Minibinder variants against the flagellar basal body rod protein FlgB

FlgB target sequence: MQVTTPLSSALTRYLDLTAEQMKVTAENMANVDTPGYKTKGFDFEQEFLRQMNSSDATGPATAQTRQVDGLVSRPDGNNVSMDREGVQLAKAQLQFKLGVQLLKNEYSMVMSAIHAEAK

Starting binder sequence: SADKVSLAHALLKISSLKSTKRSLEEYAPDLTPEPVYLVLEDAIRIIEAFAEKLRREIAEDAAANN

Structure prediction before any mutation:
Amino acid sequence: MQVTTPLSSALTRYLDLTAEQMKVTAENMANVDTPGYKTKGFDFEQEFLRQMNSSDATGPATAQTRQVDGLVSRPDGNNVSMDREGVQLAKAQLQFKLGVQLLKNEYSMVMSAIHAEAK
Amino acid sequence: SADKVSLAHALLKISSLKSTKRSLEEYAPDLTPEPVYLVLEDAIRIIEAFAEKLRREIAEDAAANN
Repeated sequence: MQVTTPLSSALTRYLDLTAEQMKVTAENMANVDTPGYKTKGFDFEQEFLRQMNSSDATGPATAQTRQVDGLVSRPDGNNVSMDREGVQLAKAQLQFKLGVQLLKNEYSMVMSAIHAEAK
Repeated sequence: SADKVSLAHALLKISSLKSTKRSLEEYAPDLTPEPVYLVLEDAIRIIEAFAEKLRREIAEDAAANN
């Protein structure tokens, strides 16, 4: 049986968005040699707030991506920086690990309260 | 209520994250890579936004019961 609370649902959404960031980063890296390709991204906090305020309860978190501004384009129009994407990937991996710990902590707090009541 | 419990848990996580950030700044500034601070700051802002939304909903429910 899964224990679901408003906070555990929000933390699950946080985790889904960190996974989406990793996917977007992987797609950018896969296109490092694609002429004309423009790096995609989304603002994590802004997207979380958008999805948290949505009344749509039927789907997983799906990020709305856009071109990342301010990047330097090569002569072929491609603006993917593997150094930047590597940093973004490391950041997303840390976000995911923190999210897992926050969710485990929430579950632990809920289960501890249940045990205290059962005594 | 589930909303009040979630709010309390969110505030505790915010406090814990802020305390962790403060400890790293004070006791290990040269050993802590910048992305660690950015991730902690992002998580704090996200949970604060959730808490504010939940606080508003609890207040709205209280007003509806008068």

All structures here are computed, and every effect on binding is a prediction drawn from them, not a measurement.

Step 1. The predicted binding call for tyrosine in place of Ala43 is no real change from the starting design, which remains the template. Ala43, on the binder's second helix, only grazes target Tyr14 and Leu98. The tyrosine lies against target Tyr14, Gln95, Leu98, Gly99 and Leu102 and hydrogen-bonds to the backbone of Gln95 and Gly99. There appears to be room for a ring, but the contacts do not explain why it brings no gain.

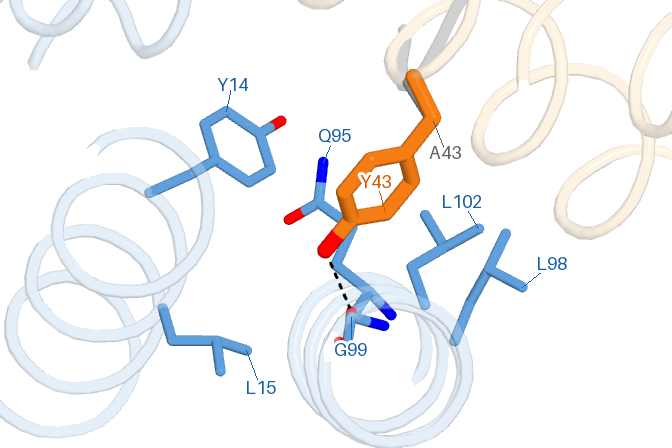
Tyrosine (new side chain, orange) in place of Ala43 (old side chain, gray), with target Tyr14, Gln95, Leu98, Gly99 and Leu102 in blue. Each close-up shows one of several predicted models, with close polar atoms joined by dashes; the text goes by what most predictions agree on, which may be fewer bonds.

Step 2. With glutamine in place of Lys53, modeled binding strength seems level with the template, which is kept. Either side chain at this second-helix position rests against target Met52, and glutamine adds a hydrogen bond to target Asn53. The positive charge appears dispensable, and the new bond may do little more than replace bonds to water.

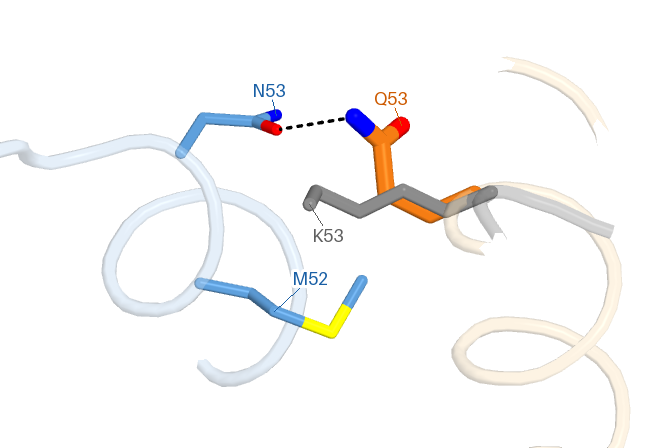
Glutamine in place of Lys53, with target Met52 and Asn53.

Step 3. With arginine in place of His9 and alanine in place of Lys13, predicted affinity falls sharply, and neither edit is kept. Both positions are on the first helix. His9 hydrogen-bonds to target Glu106 and touches target Met109. Lys13 lies along target Leu7 and Leu102, hydrogen-bonds to Asn105 and forms a salt bridge with Glu106. The variant cannot be placed reliably on FlgB, which suggests that at least one of these positions anchors the binder.

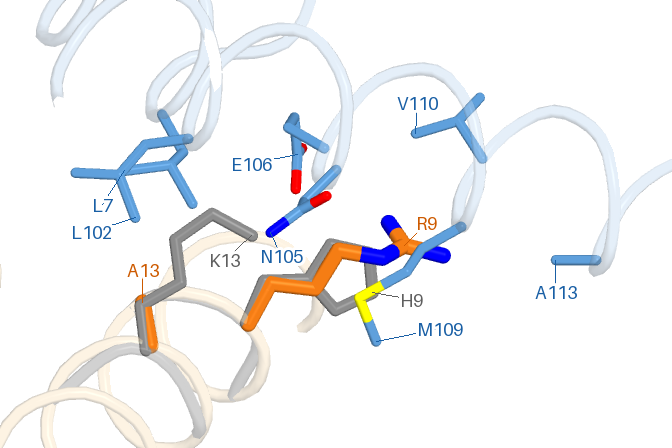
Arginine in place of His9 and alanine in place of Lys13, with target Leu7, Leu102, Asn105, Glu106 and Met109.

Step 4. Compared with the template, glutamate in place of His9 with alanine in place of Lys13 is predicted to be far worse, and the pair is dropped. Again no dependable binding mode emerges. Opposite charges at binder position 9 fare alike, so the shared loss of the long Lys13 side chain is a plausible cause. Both variants also lose the histidine, however, and the effects cannot be separated.

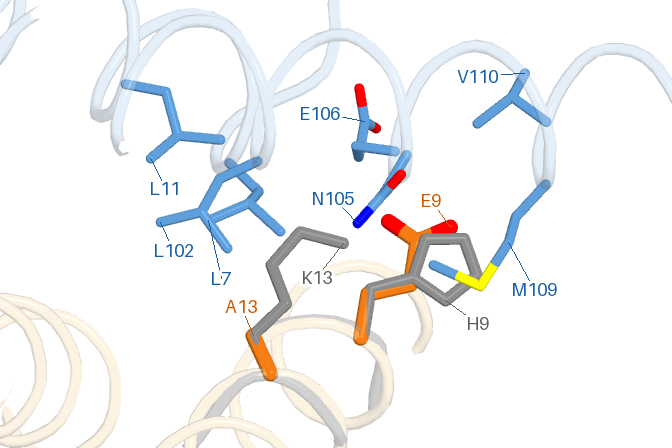
Glutamate in place of His9 and alanine in place of Lys13, with target Leu7, Leu102, Asn105, Glu106 and Met109.

Step 5. The computed binding call for glycine in place of Asp42 is a gain, and this variant becomes the template. Asp42, on the second helix, forms a salt bridge with target Lys91, whereas glycine makes no consistent contact with FlgB. The contacts do not account for the improvement. One possibility is that the aspartate costs more in crowding or lost hydration than its charge pairing returns.

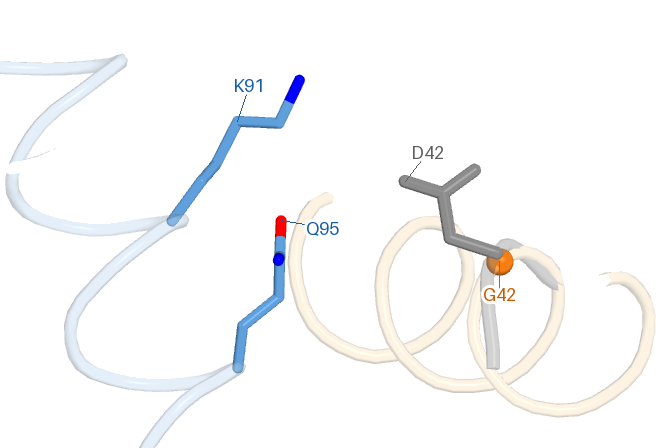
Glycine in place of Asp42, with target Lys91 and Gln95.

Step 6. With histidine in place of Arg45 and alanine in place of Phe50, predicted binding strength is far lower than for the template, which stands. On the second helix, Arg45 forms a salt bridge with target Glu45, and Phe50 sits among target Pro6, Leu7, Ala10 and Met52. The variant's position on FlgB is uncertain. Stripping a ring from that nonpolar patch is probably costly, although losing the salt bridge may contribute.

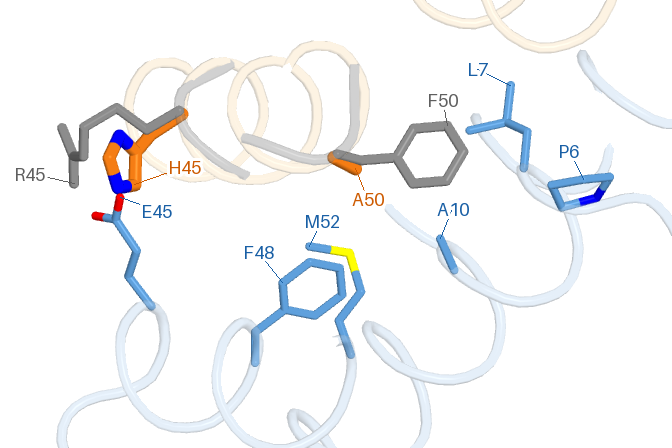
Alanine in place of Phe50 and histidine in place of Arg45, overlaid on the earlier design's pose, with target Pro6, Leu7, Ala10, Glu45 and Met52.

Step 7. With tyrosine in place of Ala43 and lysine in place of Ile46, expected affinity drops steeply, and the template is unchanged. Ile46, on the second helix, meets a largely aromatic surface made of target Tyr14, Phe44, Glu45 and Phe48. The variant yields no reliable complex. Because the tyrosine alone is tolerated in step 1, the lysine is the likelier cause, presumably by bringing a charge into a hydrophobic contact.

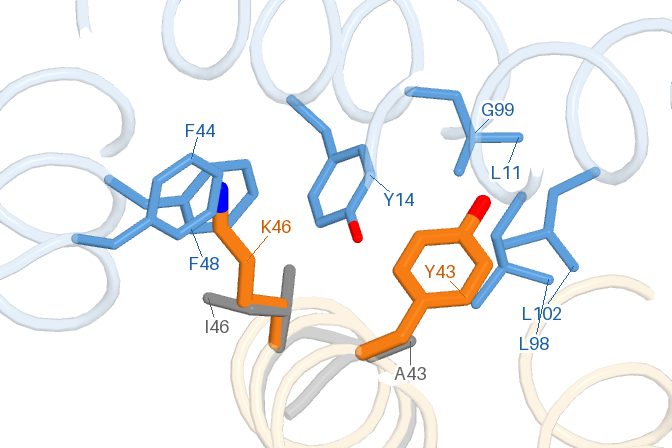
Tyrosine in place of Ala43 and lysine in place of Ile46, overlaid on the earlier design's pose, with target Tyr14, Phe44, Phe48 and Leu98.

Step 8. Against the template, arginine in place of Lys13 with leucine in place of Ala43 is computed to be worse, and neither is retained. Arginine keeps the contact with target Leu102 but gives up those with Leu7, Asn105 and Glu106. Leucine settles against target Tyr14, Leu98 and Leu102. Elsewhere, binder Ser6 loses its packing with target Leu7, as does binder Leu17 with target Leu102. These first-helix losses may outweigh the added contact, and either edit could be responsible.

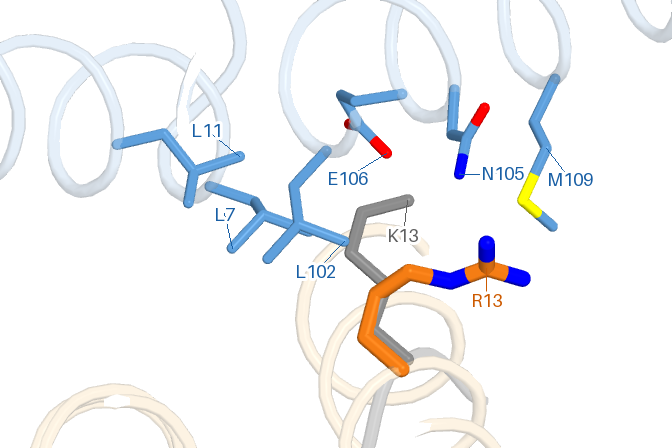
Arginine in place of Lys13, with target Leu7, Leu102, Asn105 and Glu106.

Step 9. The modeled binding call for glutamate in place of Arg45 with leucine in place of Ala49 is essentially no change, so the template stays. The new glutamate still touches target Glu45, but like charges now sit where the salt bridge was. One turn along the helix, leucine packs against target Glu45 and Leu49, where alanine hardly reaches FlgB. Either the salt bridge matters little or the extra packing offsets its loss.

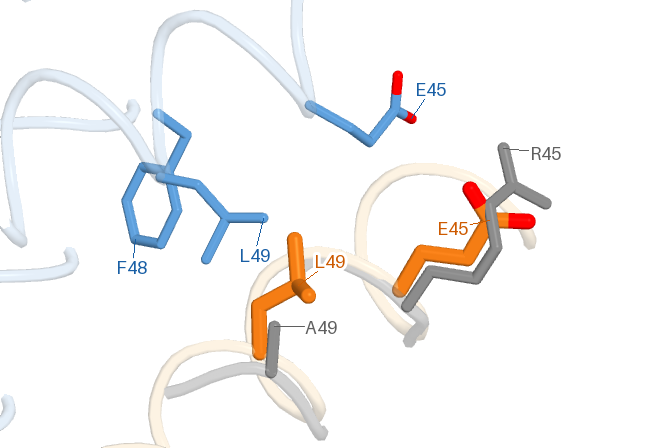
Leucine in place of Ala49 and glutamate in place of Arg45, with target Glu45, Phe48 and Leu49.

Step 10. With valine in place of both Ala2 and Ala10, computed binding strength seems much lower than for the template, and the edits are set aside. On the first helix, Ala2 brushes target Pro6 and Ala10 sits directly against target Leu7. No trustworthy arrangement is found for the variant. A branched side chain at position 10 may crowd that leucine, and valine also favors helices less than alanine does, but neither edit is tested alone.

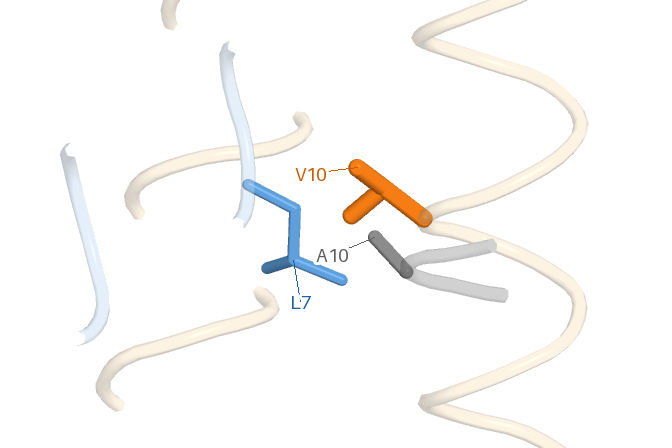
Valine in place of binder Ala10, with target Leu7.

Step 11. With phenylalanine in place of Lys13 and leucine in place of Ile47, predicted affinity increases, and both edits enter the template. The ring gives up the lysine's hydrogen bond and salt bridge but covers target Leu7, Leu102, Asn105 and Glu106 and extends to Met109. Leu47, on the second helix, only skims target Leu7 and Leu102, much as isoleucine skims Leu102. Packing is lost between binder Ala10 and target Leu7, and between binder Leu17 and target Leu102. Broader nonpolar coverage at position 13 could explain the gain, though the leucine may share in it.

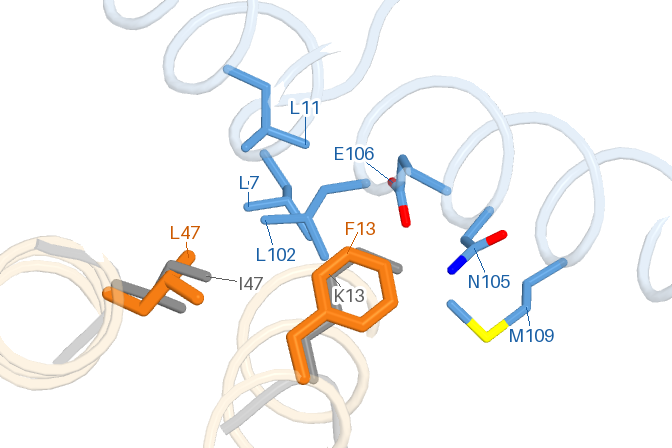
Phenylalanine in place of Lys13 and leucine in place of Ile47, with target Leu7, Leu102, Asn105, Glu106 and Met109.

Step 12. Relative to the template, glutamine in place of Leu12 with glutamate in place of Leu38 is predicted to be better, and both are carried forward. Position 12, on the first helix, has only marginal contact with target Met109 before and after. On the second helix, Glu38 keeps the leucine's contact with target Lys91 and adds a salt bridge, while binder Pro35 now meets the same lysine. Charge pairing is a reasonable explanation, but a benefit from the more polar position 12 is not excluded.

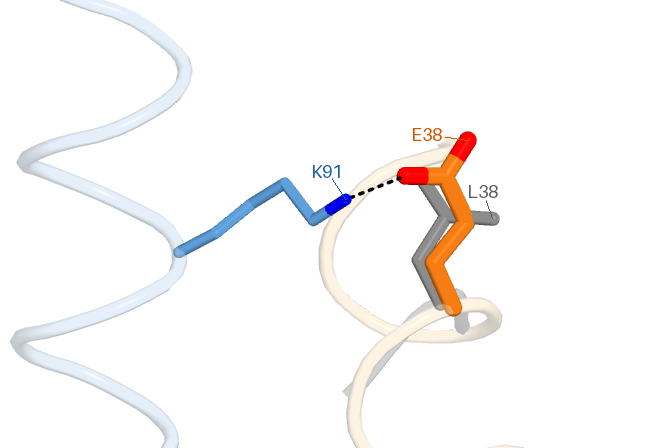
Glutamate in place of Leu38, with target Lys91.

Step 13. The predicted binding call for proline in place of Ala43 is a large loss, and alanine is retained. Proline makes fuller contact with target Tyr14 and Leu98 than alanine does, so the cause probably lies in the binder's backbone. Proline lacks the amide hydrogen needed for helical hydrogen bonding and may distort the second helix, particularly next to the flexible Gly42.

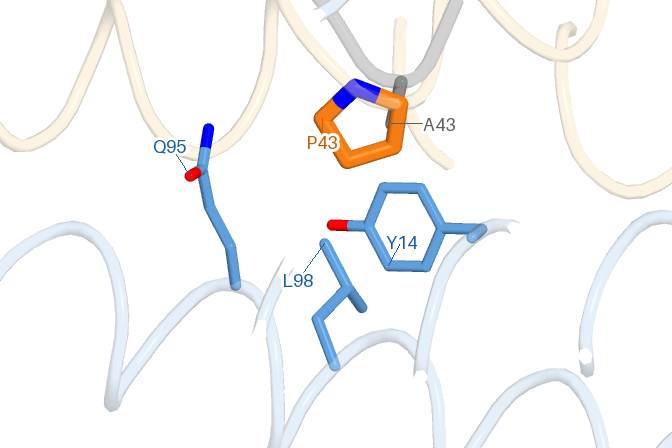
Proline in place of Ala43, with target Tyr14, Gln95 and Leu98.

Step 14. With lysine in place of Leu17 and leucine in place of Phe50, modeled binding strength is far below that of the template, which is kept. Leu17, on the first helix, rests on target Leu98, and Phe50 spans target Pro6, Leu7, Ala10 and Met52. The variant has no well-defined placement. A charge beside target Leu98, a smaller side chain in the patch under the ring, or both could be the cause.

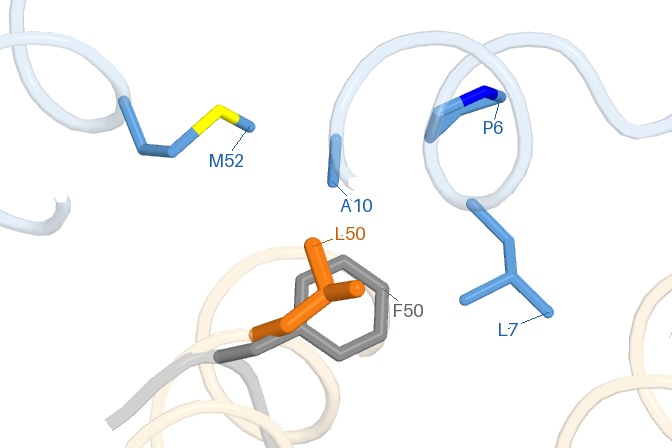
Leucine in place of Phe50, with target Pro6, Leu7, Ala10 and Met52.

Step 15. With glycine in place of Ala43, expected affinity is roughly maintained, and the template keeps alanine. The faint contact with target Tyr14 disappears, while that with target Leu98 persists. Since glycine and tyrosine are each tolerated, side-chain size seems to matter little here, which supports a backbone explanation for the proline result.

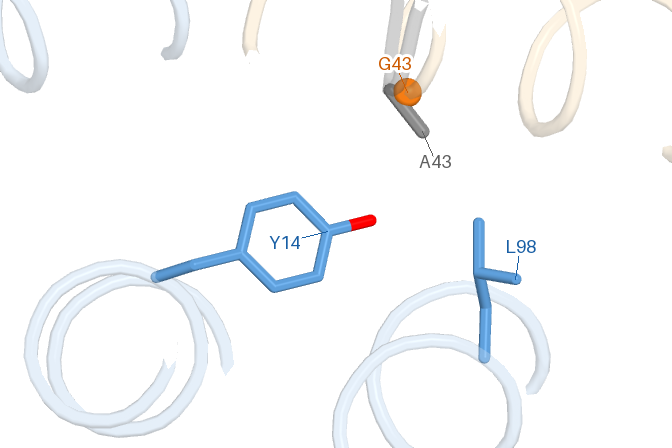
Glycine in place of Ala43, with target Tyr14 and Leu98.

Step 16. Set against the template, methionine in place of Ser6 with arginine in place of Lys53 is predicted to be worse, and neither is adopted. Ser6, on the first helix, touches target Pro6 and Leu7 and hydrogen-bonds to the Leu7 backbone. Methionine extends the packing to target Thr5 but loses that bond. Arginine trades packing against target Met52 for a hydrogen bond to its backbone. Either exchange could be unfavorable.

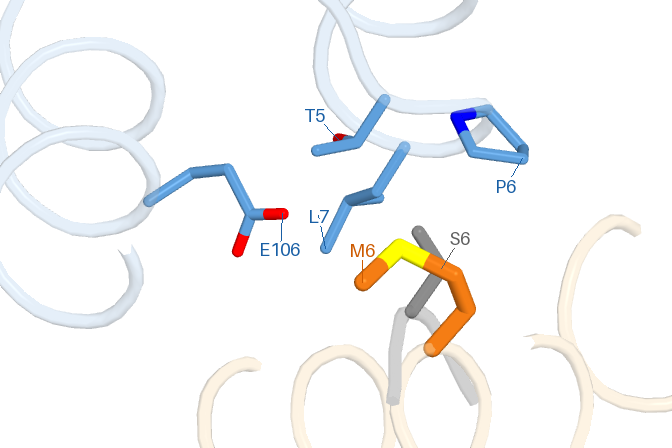
Methionine in place of Ser6, with target Thr5, Pro6 and Leu7.

Step 17. The computed binding call for tyrosine in place of Leu47 is a heavy loss, so leucine stays. Where leucine lightly touches target Leu7 and Leu102, tyrosine presses against target Leu11, Tyr14 and Leu102. The added contact does not itself explain the result. The larger ring may disturb the fit of neighboring side chains, or its hydroxyl may be buried without a partner.

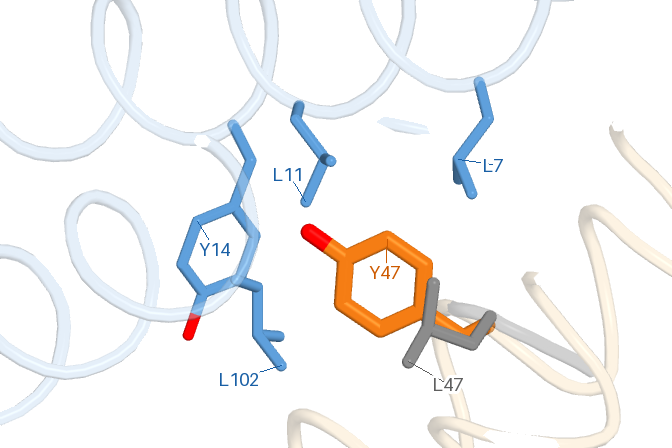
Tyrosine in place of Leu47, with target Leu7, Leu11, Tyr14 and Leu102.

Step 18. With threonine in place of Ser6, predicted binding strength seems lower than for the template, and serine is kept. Threonine preserves the contacts with target Pro6 and Leu7 but loses the hydrogen bond to the Leu7 backbone, perhaps because its methyl group turns the hydroxyl away. The same bond is missing in step 16, and this single edit strengthens the inference that it matters.

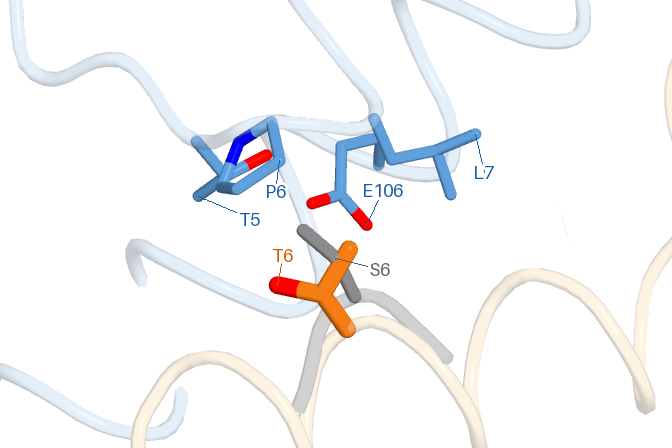
Threonine in place of Ser6, with target Thr5, Pro6 and Leu7.

Step 19. With glutamine in place of Lys53, now on the later template, modeled affinity is about maintained, and lysine remains. Both side chains lie against target Met52, and the hydrogen bond to target Asn53 seen in step 2 is absent. A similar outcome with and without that bond suggests that it contributes little.

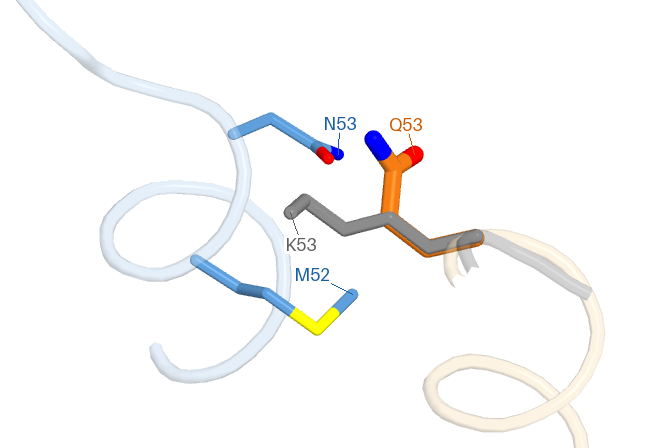
Glutamine in place of Lys53, with target Met52 and Asn53.

The best design of the series is the template from step 12, which is predicted to bind far better than the starting design and has a confidently modeled interface. It differs from the start by Gln12, Phe13, Glu38, Gly42 and Leu47.

Final binder sequence: SADKVSLAHALQFISSLKSTKRSLEEYAPDLTPEPVYEVLEGAIRILEAFAEKLRREIAEDAAANN

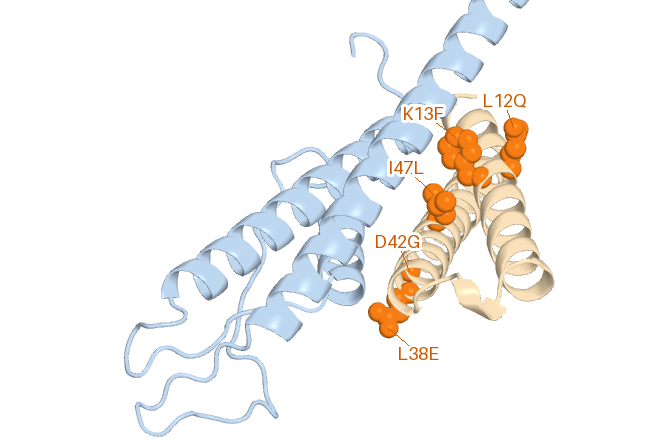
The whole final complex, with FlgB in pale blue, the binder in pale orange and the side chains that differ from the start as orange spheres.

The predictions favor a largely nonpolar face spread across two binder helices. Phe13 covers target Leu7, Leu102 and Met109, and Phe50 covers target Pro6, Leu7, Ala10 and Met52. Aliphatic side chains complete the face, with Leu17 against target Leu98, Val39 against target Leu94 and Ile46 against target Phe48. Variants with alanine at binder position 13, a smaller residue at 50, or lysine at 17 or 46 are all predicted to bind far worse, although each carries a second edit.

Around this face, the predictions favor particular polar contacts: serine at position 6 for the backbone of target Leu7, histidine retained at 9 beside target Glu106, and glutamate at 38 for target Lys91, the last tested only together with Gln12. A salt bridge is not a benefit in itself, since glycine is preferred at 42 over an aspartate that pairs with the same lysine. Position 53 accepts lysine or glutamine against target Met52, and position 45 tolerates charge reversal when leucine occupies binder position 49.

Position 43 accepts glycine, alanine or tyrosine, but the predictions disfavor proline there. They also disfavor tyrosine at 47, where a moderate aliphatic side chain suits, along with threonine at 6 and the pair of valines at 2 and 10.